Interviewer: The target is an HxlR family transcriptional regulator from Bacillota: MKEKCDQYEVCPMVLVQKMLSGKWKILILWYLNYGVLRFNELQKQLPNVSQKVLSRQLQSMEEDGIIHREVYPTVPPRVEYSLTEVGKKLIPILEMMHGFGAEYLESHR

The starting binder is a nanobody: QVQLQESGGGLVQAGGSLRLSCAVSGIPIKDYIMYWYRQAPGKQRELVAIIYRTGLLYYADSAKGRFTISRDNTKNTVYLQMDNLKPEDTAVYYCNAEFLIDEYWGQGTQVTVSS

Co-folded model of the target and the binder:
């Protein structure tokens, strides 16, 4: 039998909450669904995010295996971000969340 | 220059059907999130339907079961099939295209449902 979800160590929802915790992580995933982005291109989409905060959230997401960081050995080095195959599995979930938000916005303007 | 042009609106009796089209030029709709909105006189605009880049569909409660959003990427056109129309569906219907933070709007097409 599977363990109960009364301890946050192995509960799937606790894991997802931790994985998506962070002011910008859901938006980072959302914009990377459009394609591969460089750091500054991603920062442009995220109003008022500092370089330090964005870097920390990207590092956390890379460690969780939902985004991929690729470094090309140019001068200066070019760094690109993309969704992993695991990260892409989150996109349909985010699309349903987006649809809720779009409907809510129109109802509560 | 990006252009969205809605068509297919008109006057229809309650219980009838209409198919709206949104012909798009200047951008490939396959890369965009495509929306239908509507706005009745004196009311706030409301969401009708969304078709995502992945092909996933979302419908507002008022549209579920009666309306169908679809697209044809070869014709660069989005459709809204509206069945079992009711007088409360009377509104101007707008097409919208979204890419990242950018969006484009059509000018709208009038749908009038008589009782």

Where do they meet?

Designer: On a mostly helical target surface, including Trp30 to Tyr34, Gln45 and Glu95 to Glu106, which the nanobody reaches with its three CDR loops and framework. Numbering runs sequentially along each chain. All structures and binding effects here are computed, not measured.

Interviewer: Where does Leu56Phe/Phe99Tyr stand against the start?

Designer: Predicted ahead, so it becomes the baseline. In CDR2, Phe56 keeps leucine's contact with target Glu95 and trades Pro92 for Met96, a plausible partner for a ring. In CDR3, residue 99 still touches target Tyr34. Neither swap can claim the gain alone.

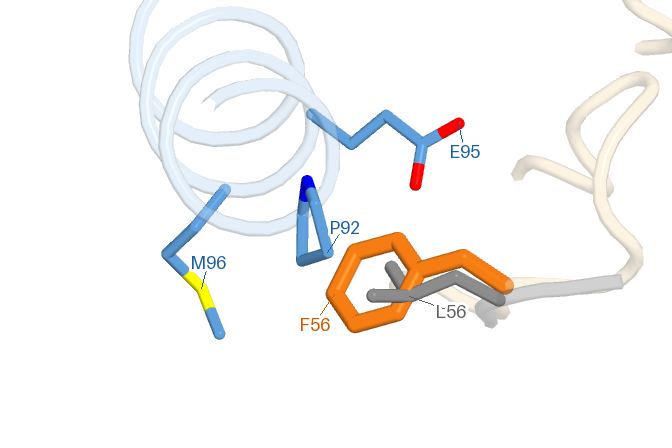
Leu56Phe beside target Pro92, Glu95 and Met96, with the old side chain gray, the new orange and target residues blue. In every panel, a dashed line is a polar contact in that particular model; the text goes by what most predictions agree on, which may be fewer bonds.

Interviewer: After Tyr52Gly, how well does it bind?

Designer: Much less well, by prediction. This CDR2 tyrosine lies against target Trp30, Glu95 and His98, hydrogen bonding to His98 and the backbones of Glu95 and Gly99. Glycine keeps none of that, and binder Thr54 also loses target Glu95.

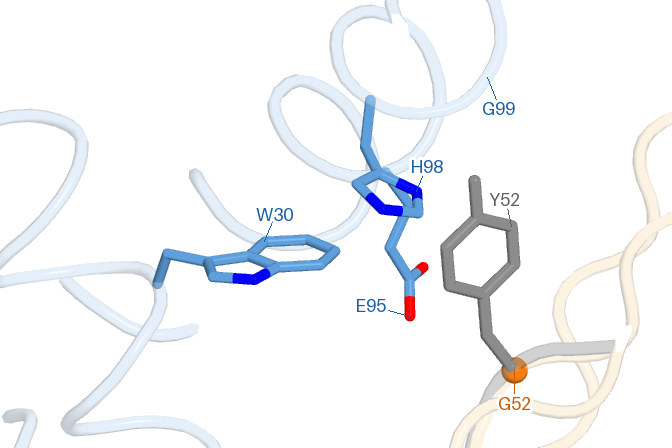
Tyr52Gly with target Trp30, Glu95, His98 and Gly99.

Interviewer: Evaluate Phe56Leu/Leu100Thr: better, worse or equivalent?

Designer: A far worse predicted binder. In CDR3, Thr100 keeps the backbone hydrogen bond to target Tyr34 but loses leucine's contacts with Tyr31 and Gln45, perhaps being too short. Binder Leu56 also trades target Glu95 for Pro92.

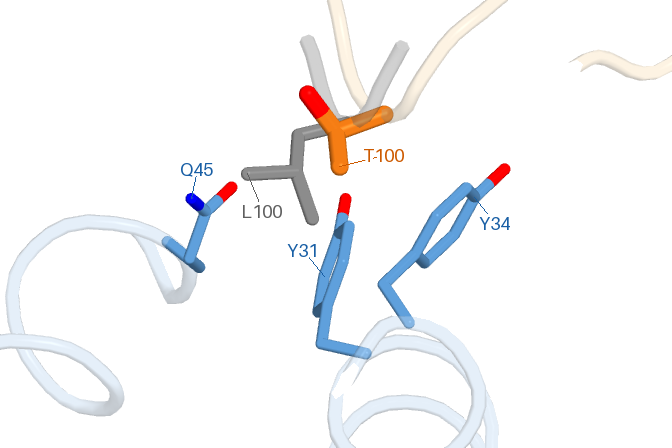
Leu100Thr with target Tyr31, Tyr34 and Gln45.

Interviewer: Where does Asp31Ile/Tyr52Val stand?

Designer: Far behind in the prediction, with no reliable placement on the target. Asp31, in CDR1, only grazes target Tyr34, so I suspect position 52, where valine lacks both ring and hydroxyl.

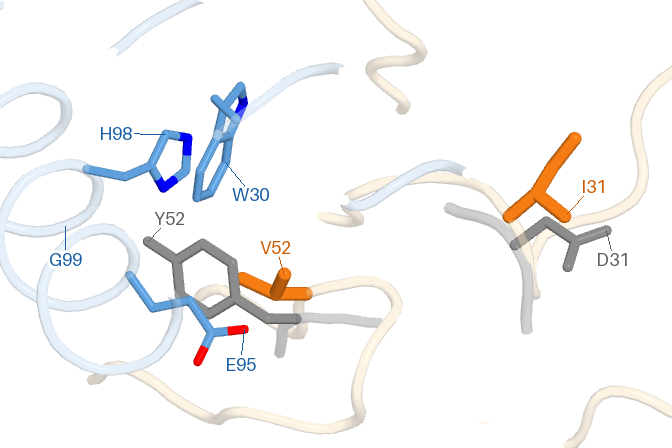
Asp31Ile/Tyr52Val with target Trp30, Glu95, His98 and Gly99.

Interviewer: How does it bind after Tyr58Met?

Designer: Less well, the model suggests. This CDR2 tyrosine covers target Met96, Gly99, Phe100 and Glu103, and hydrogen bonds to Glu103. Methionine merely touches Glu103, and framework Arg45 loses its salt bridge to target Glu106.

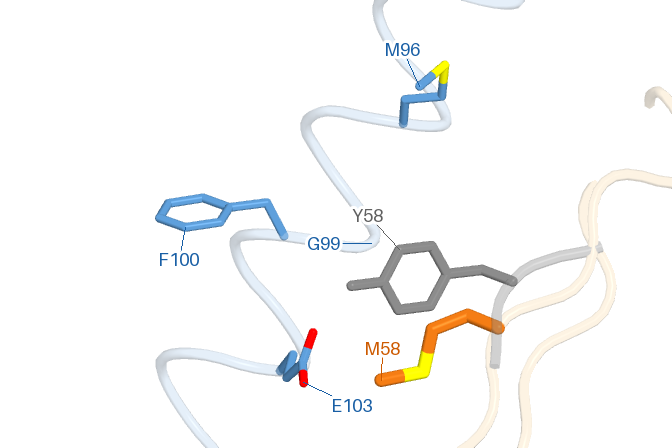
Tyr58Met with target Met96, Gly99, Phe100 and Glu103.

Interviewer: Is Phe56Leu/Leu100Met better, worse or equivalent?

Designer: Predicted equivalent, so the baseline stays. Binder Leu56 trades target Met96 for Pro92, while Met100 keeps leucine's contacts and adds target Leu37. With Leu56 in both designs, methionine fares much better than threonine, probably through its longer nonpolar reach.

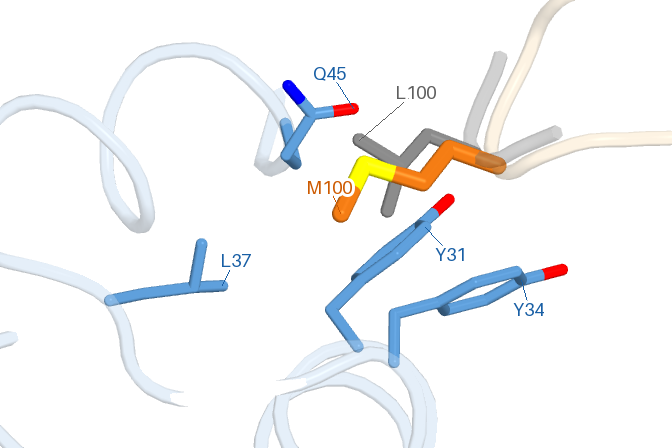
Leu100Met with target Tyr31, Tyr34, Leu37 and Gln45.

Interviewer: Where would you place Arg53Leu/Tyr58Lys/Tyr99Met?

Designer: Far behind the baseline, as modelled. In CDR2, Leu53 lacks arginine's hydrogen bond to the target's Asn33 backbone, and Lys58 forms a salt bridge with target Glu103 but loses Met96 and Phe100. Binder Met99 still touches target Tyr34. The blame can't be divided.

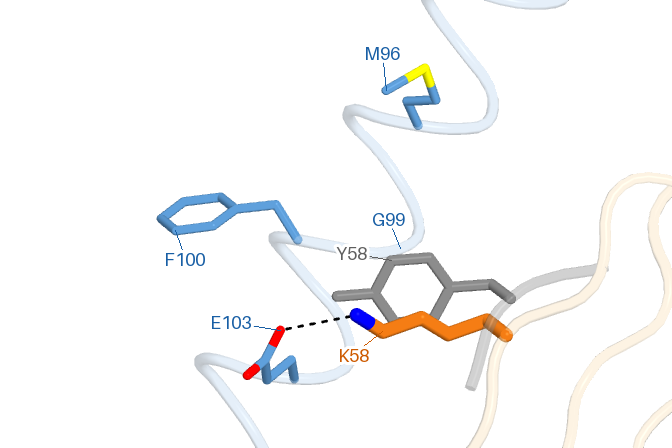
Tyr58Lys with target Met96, Gly99, Phe100 and Glu103.

Interviewer: And binding after Tyr99Trp?

Designer: Predicted to be weaker. Both rings rest against target Tyr34, so the contacts don't explain the drop.

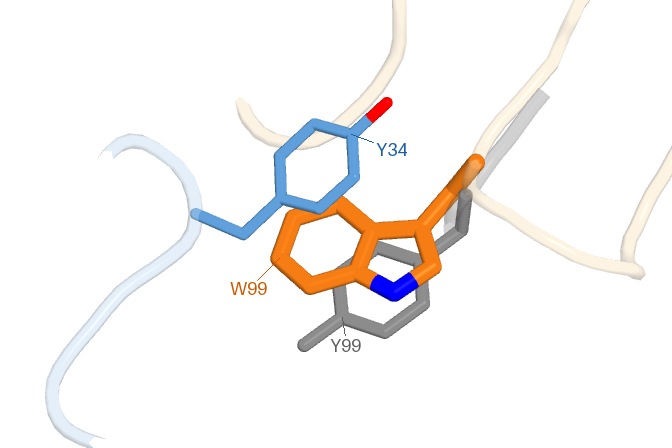
Tyr99Trp beside target Tyr34.

Interviewer: How do you rate Tyr52Lys?

Designer: As a far worse predicted binder, with no trustworthy arrangement of the complex. Although target Glu95 offers an opposite charge, a flexible lysine apparently can't replace the ring against target Trp30 and His98.

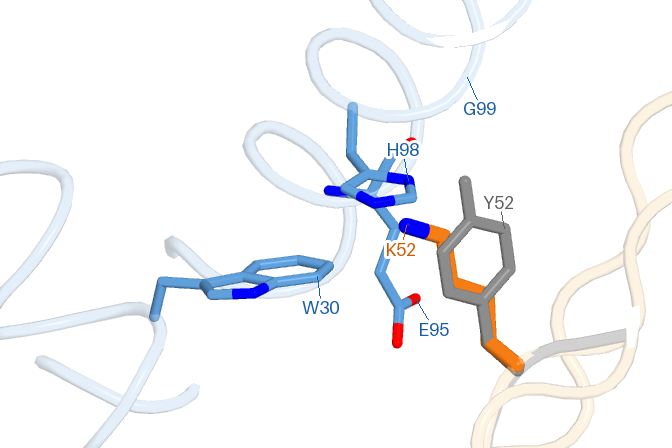
Tyr52Lys overlaid on the baseline's pose, with target Trp30, Glu95, His98 and Gly99.

Interviewer: Where does Ile101Arg stand?

Designer: Ahead in the prediction, and it becomes the baseline. This CDR3 isoleucine only brushes target Tyr31 and Gln45. Arginine settles against both and reaches Pro47. No salt bridge appears, so length probably matters more than charge.

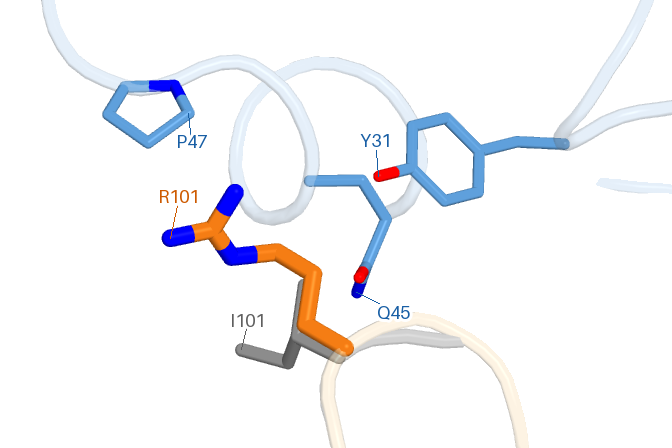
Ile101Arg with target Tyr31, Gln45 and Pro47.

Interviewer: How well does Asp31Leu/Phe56Leu/Tyr58Asn bind?

Designer: Much less well, by prediction. Binder residue 31 still hardly meets the target, and 56 keeps its partners. Asn58 retains the hydrogen bond to target Glu103 but none of the ring's packing, my main suspect. The framework also loses target Ala102 and Glu106.

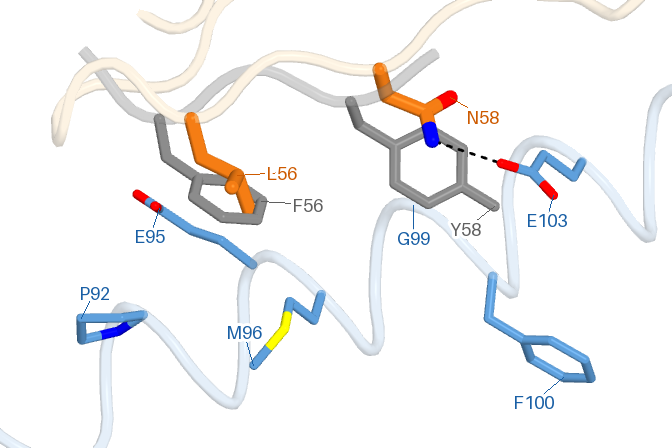
Phe56Leu/Tyr58Asn with target Pro92, Glu95, Met96, Gly99, Phe100 and Glu103.

Interviewer: Evaluate Pro28Asp/Tyr35Phe/Leu100Met.

Designer: A better predicted binder, and all three swaps enter the baseline. In CDR1, residue 28 makes no lasting contact either way, while Phe35 stays against target His98 without tyrosine's hydrogen bond. Binder Glu98 now bonds to that histidine, and binder Ile33 touches it. Met100 again adds target Leu37. Which swap matters most is unresolved.

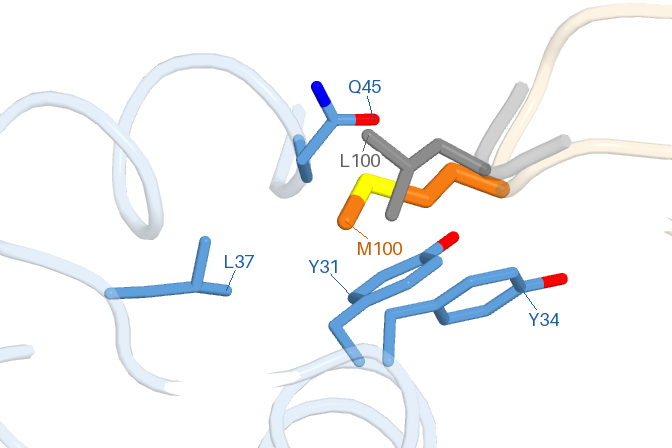
Leu100Met with target Tyr31, Tyr34, Leu37 and Gln45.

Interviewer: How does Glu98Leu/Tyr99Ile compare with the baseline?

Designer: It's predicted far behind. In CDR3, Leu98 can't make glutamate's hydrogen bond to target His98, and Ile99 meets target Tyr34 without a ring. Binder Met100 and Arg101 lose target Leu37 and Pro47 respectively, so the loop may shift. Either swap could be responsible.

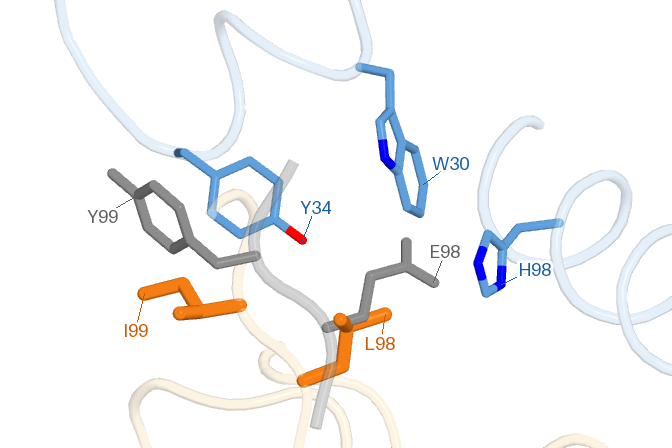
Glu98Leu/Tyr99Ile with target Trp30, Tyr34 and His98.

Interviewer: After Ile50Phe/Tyr52Gly, how well does it bind?

Designer: Less well, the model suggests. In CDR2, Phe50 presses against target His98 and Gly99, which isoleucine only skims, but Gly52 gives up all of tyrosine's contacts. The new ring may compensate in part, though a different baseline clouds comparison with glycine alone.

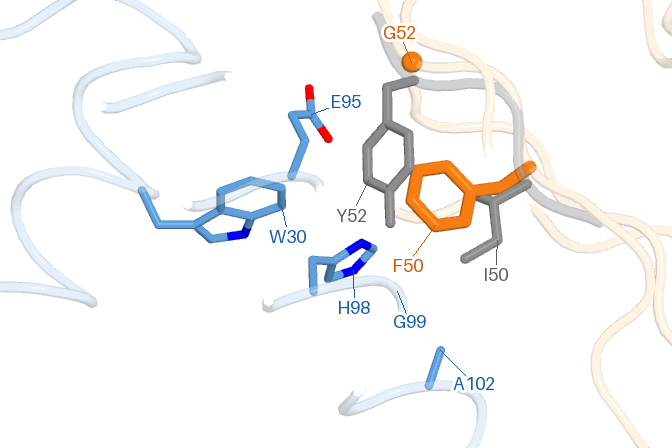
Ile50Phe/Tyr52Gly with target Trp30, Glu95, His98, Gly99 and Ala102.

Interviewer: Is Tyr99Phe better, worse or equivalent?

Designer: Predicted equivalent, so tyrosine stays. Either ring sits against target Tyr34, and the hydroxyl seems dispensable. That hints that Phe56 supplies the gain in Leu56Phe/Phe99Tyr, though the background differs.

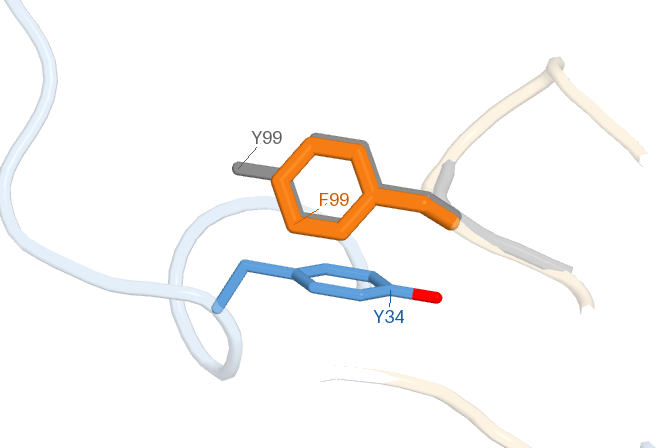
Tyr99Phe beside target Tyr34.

Interviewer: Where does Asp31Trp/Arg53Tyr/Tyr58Ser stand?

Designer: Far behind as modelled, with no dependable binding position. It adds bulk near target Tyr34 and removes both the arginine that bonds to target Asn33 and the ring over target Met96 and Gly99. Their effects can't be separated.

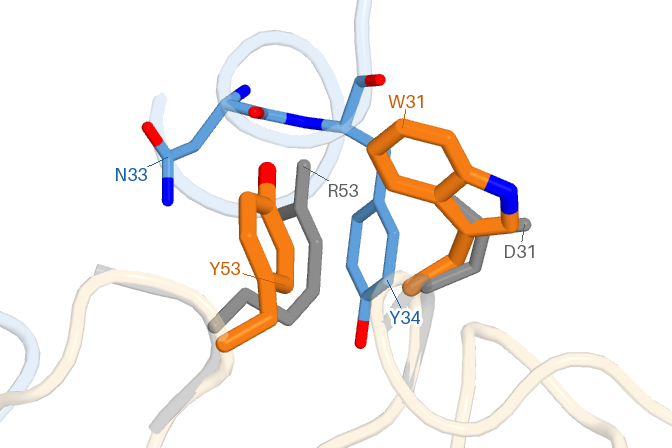
Asp31Trp/Arg53Tyr overlaid on the baseline's pose, with target Asn33 and Tyr34.

Interviewer: Which design is best overall?

Designer: The one carrying Pro28Asp/Tyr35Phe/Leu56Phe/Phe99Tyr/Leu100Met/Ile101Arg, predicted to bind far better than the start, with a confidently modelled interface: QVQLQESGGGLVQAGGSLRLSCAVSGIDIKDYIMFWYRQAPGKQRELVAIIYRTGFLYYADSAKGRFTISRDNTKNTVYLQMDNLKPEDTAVYYCNAEYMRDEYWGQGTQVTVSS

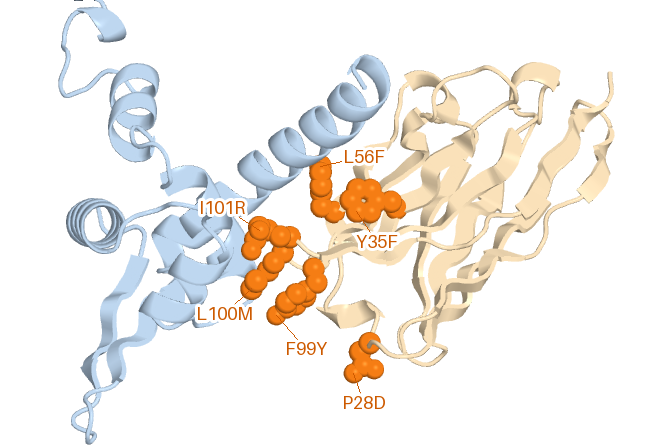
The whole final complex, target pale blue and binder pale orange, with side chains that differ from the start as orange spheres.

Interviewer: So what does this target want from a binder?

Designer: The predictions favor tyrosines at binder positions 52 and 58, combining ring packing with hydrogen bonds along the target's Glu95 to Glu103 stretch. Every design replacing either falls behind. They also favor phenylalanine, tentatively, at binder 56, and tyrosine or phenylalanine at 99, against target Tyr34. Long side chains suit the binder positions that follow: methionine or leucine at 100, and arginine at 101, which in the best design also bonds to the target's Lys44 backbone.

On weaker evidence, they favor keeping binder Arg53, binder Glu98 as a partner for target His98, and the framework Arg45 salt bridge to target Glu106. On the binder, they argue against tryptophan at 99, threonine at 100, and trading either key tyrosine for lysine, even with a target glutamate close by.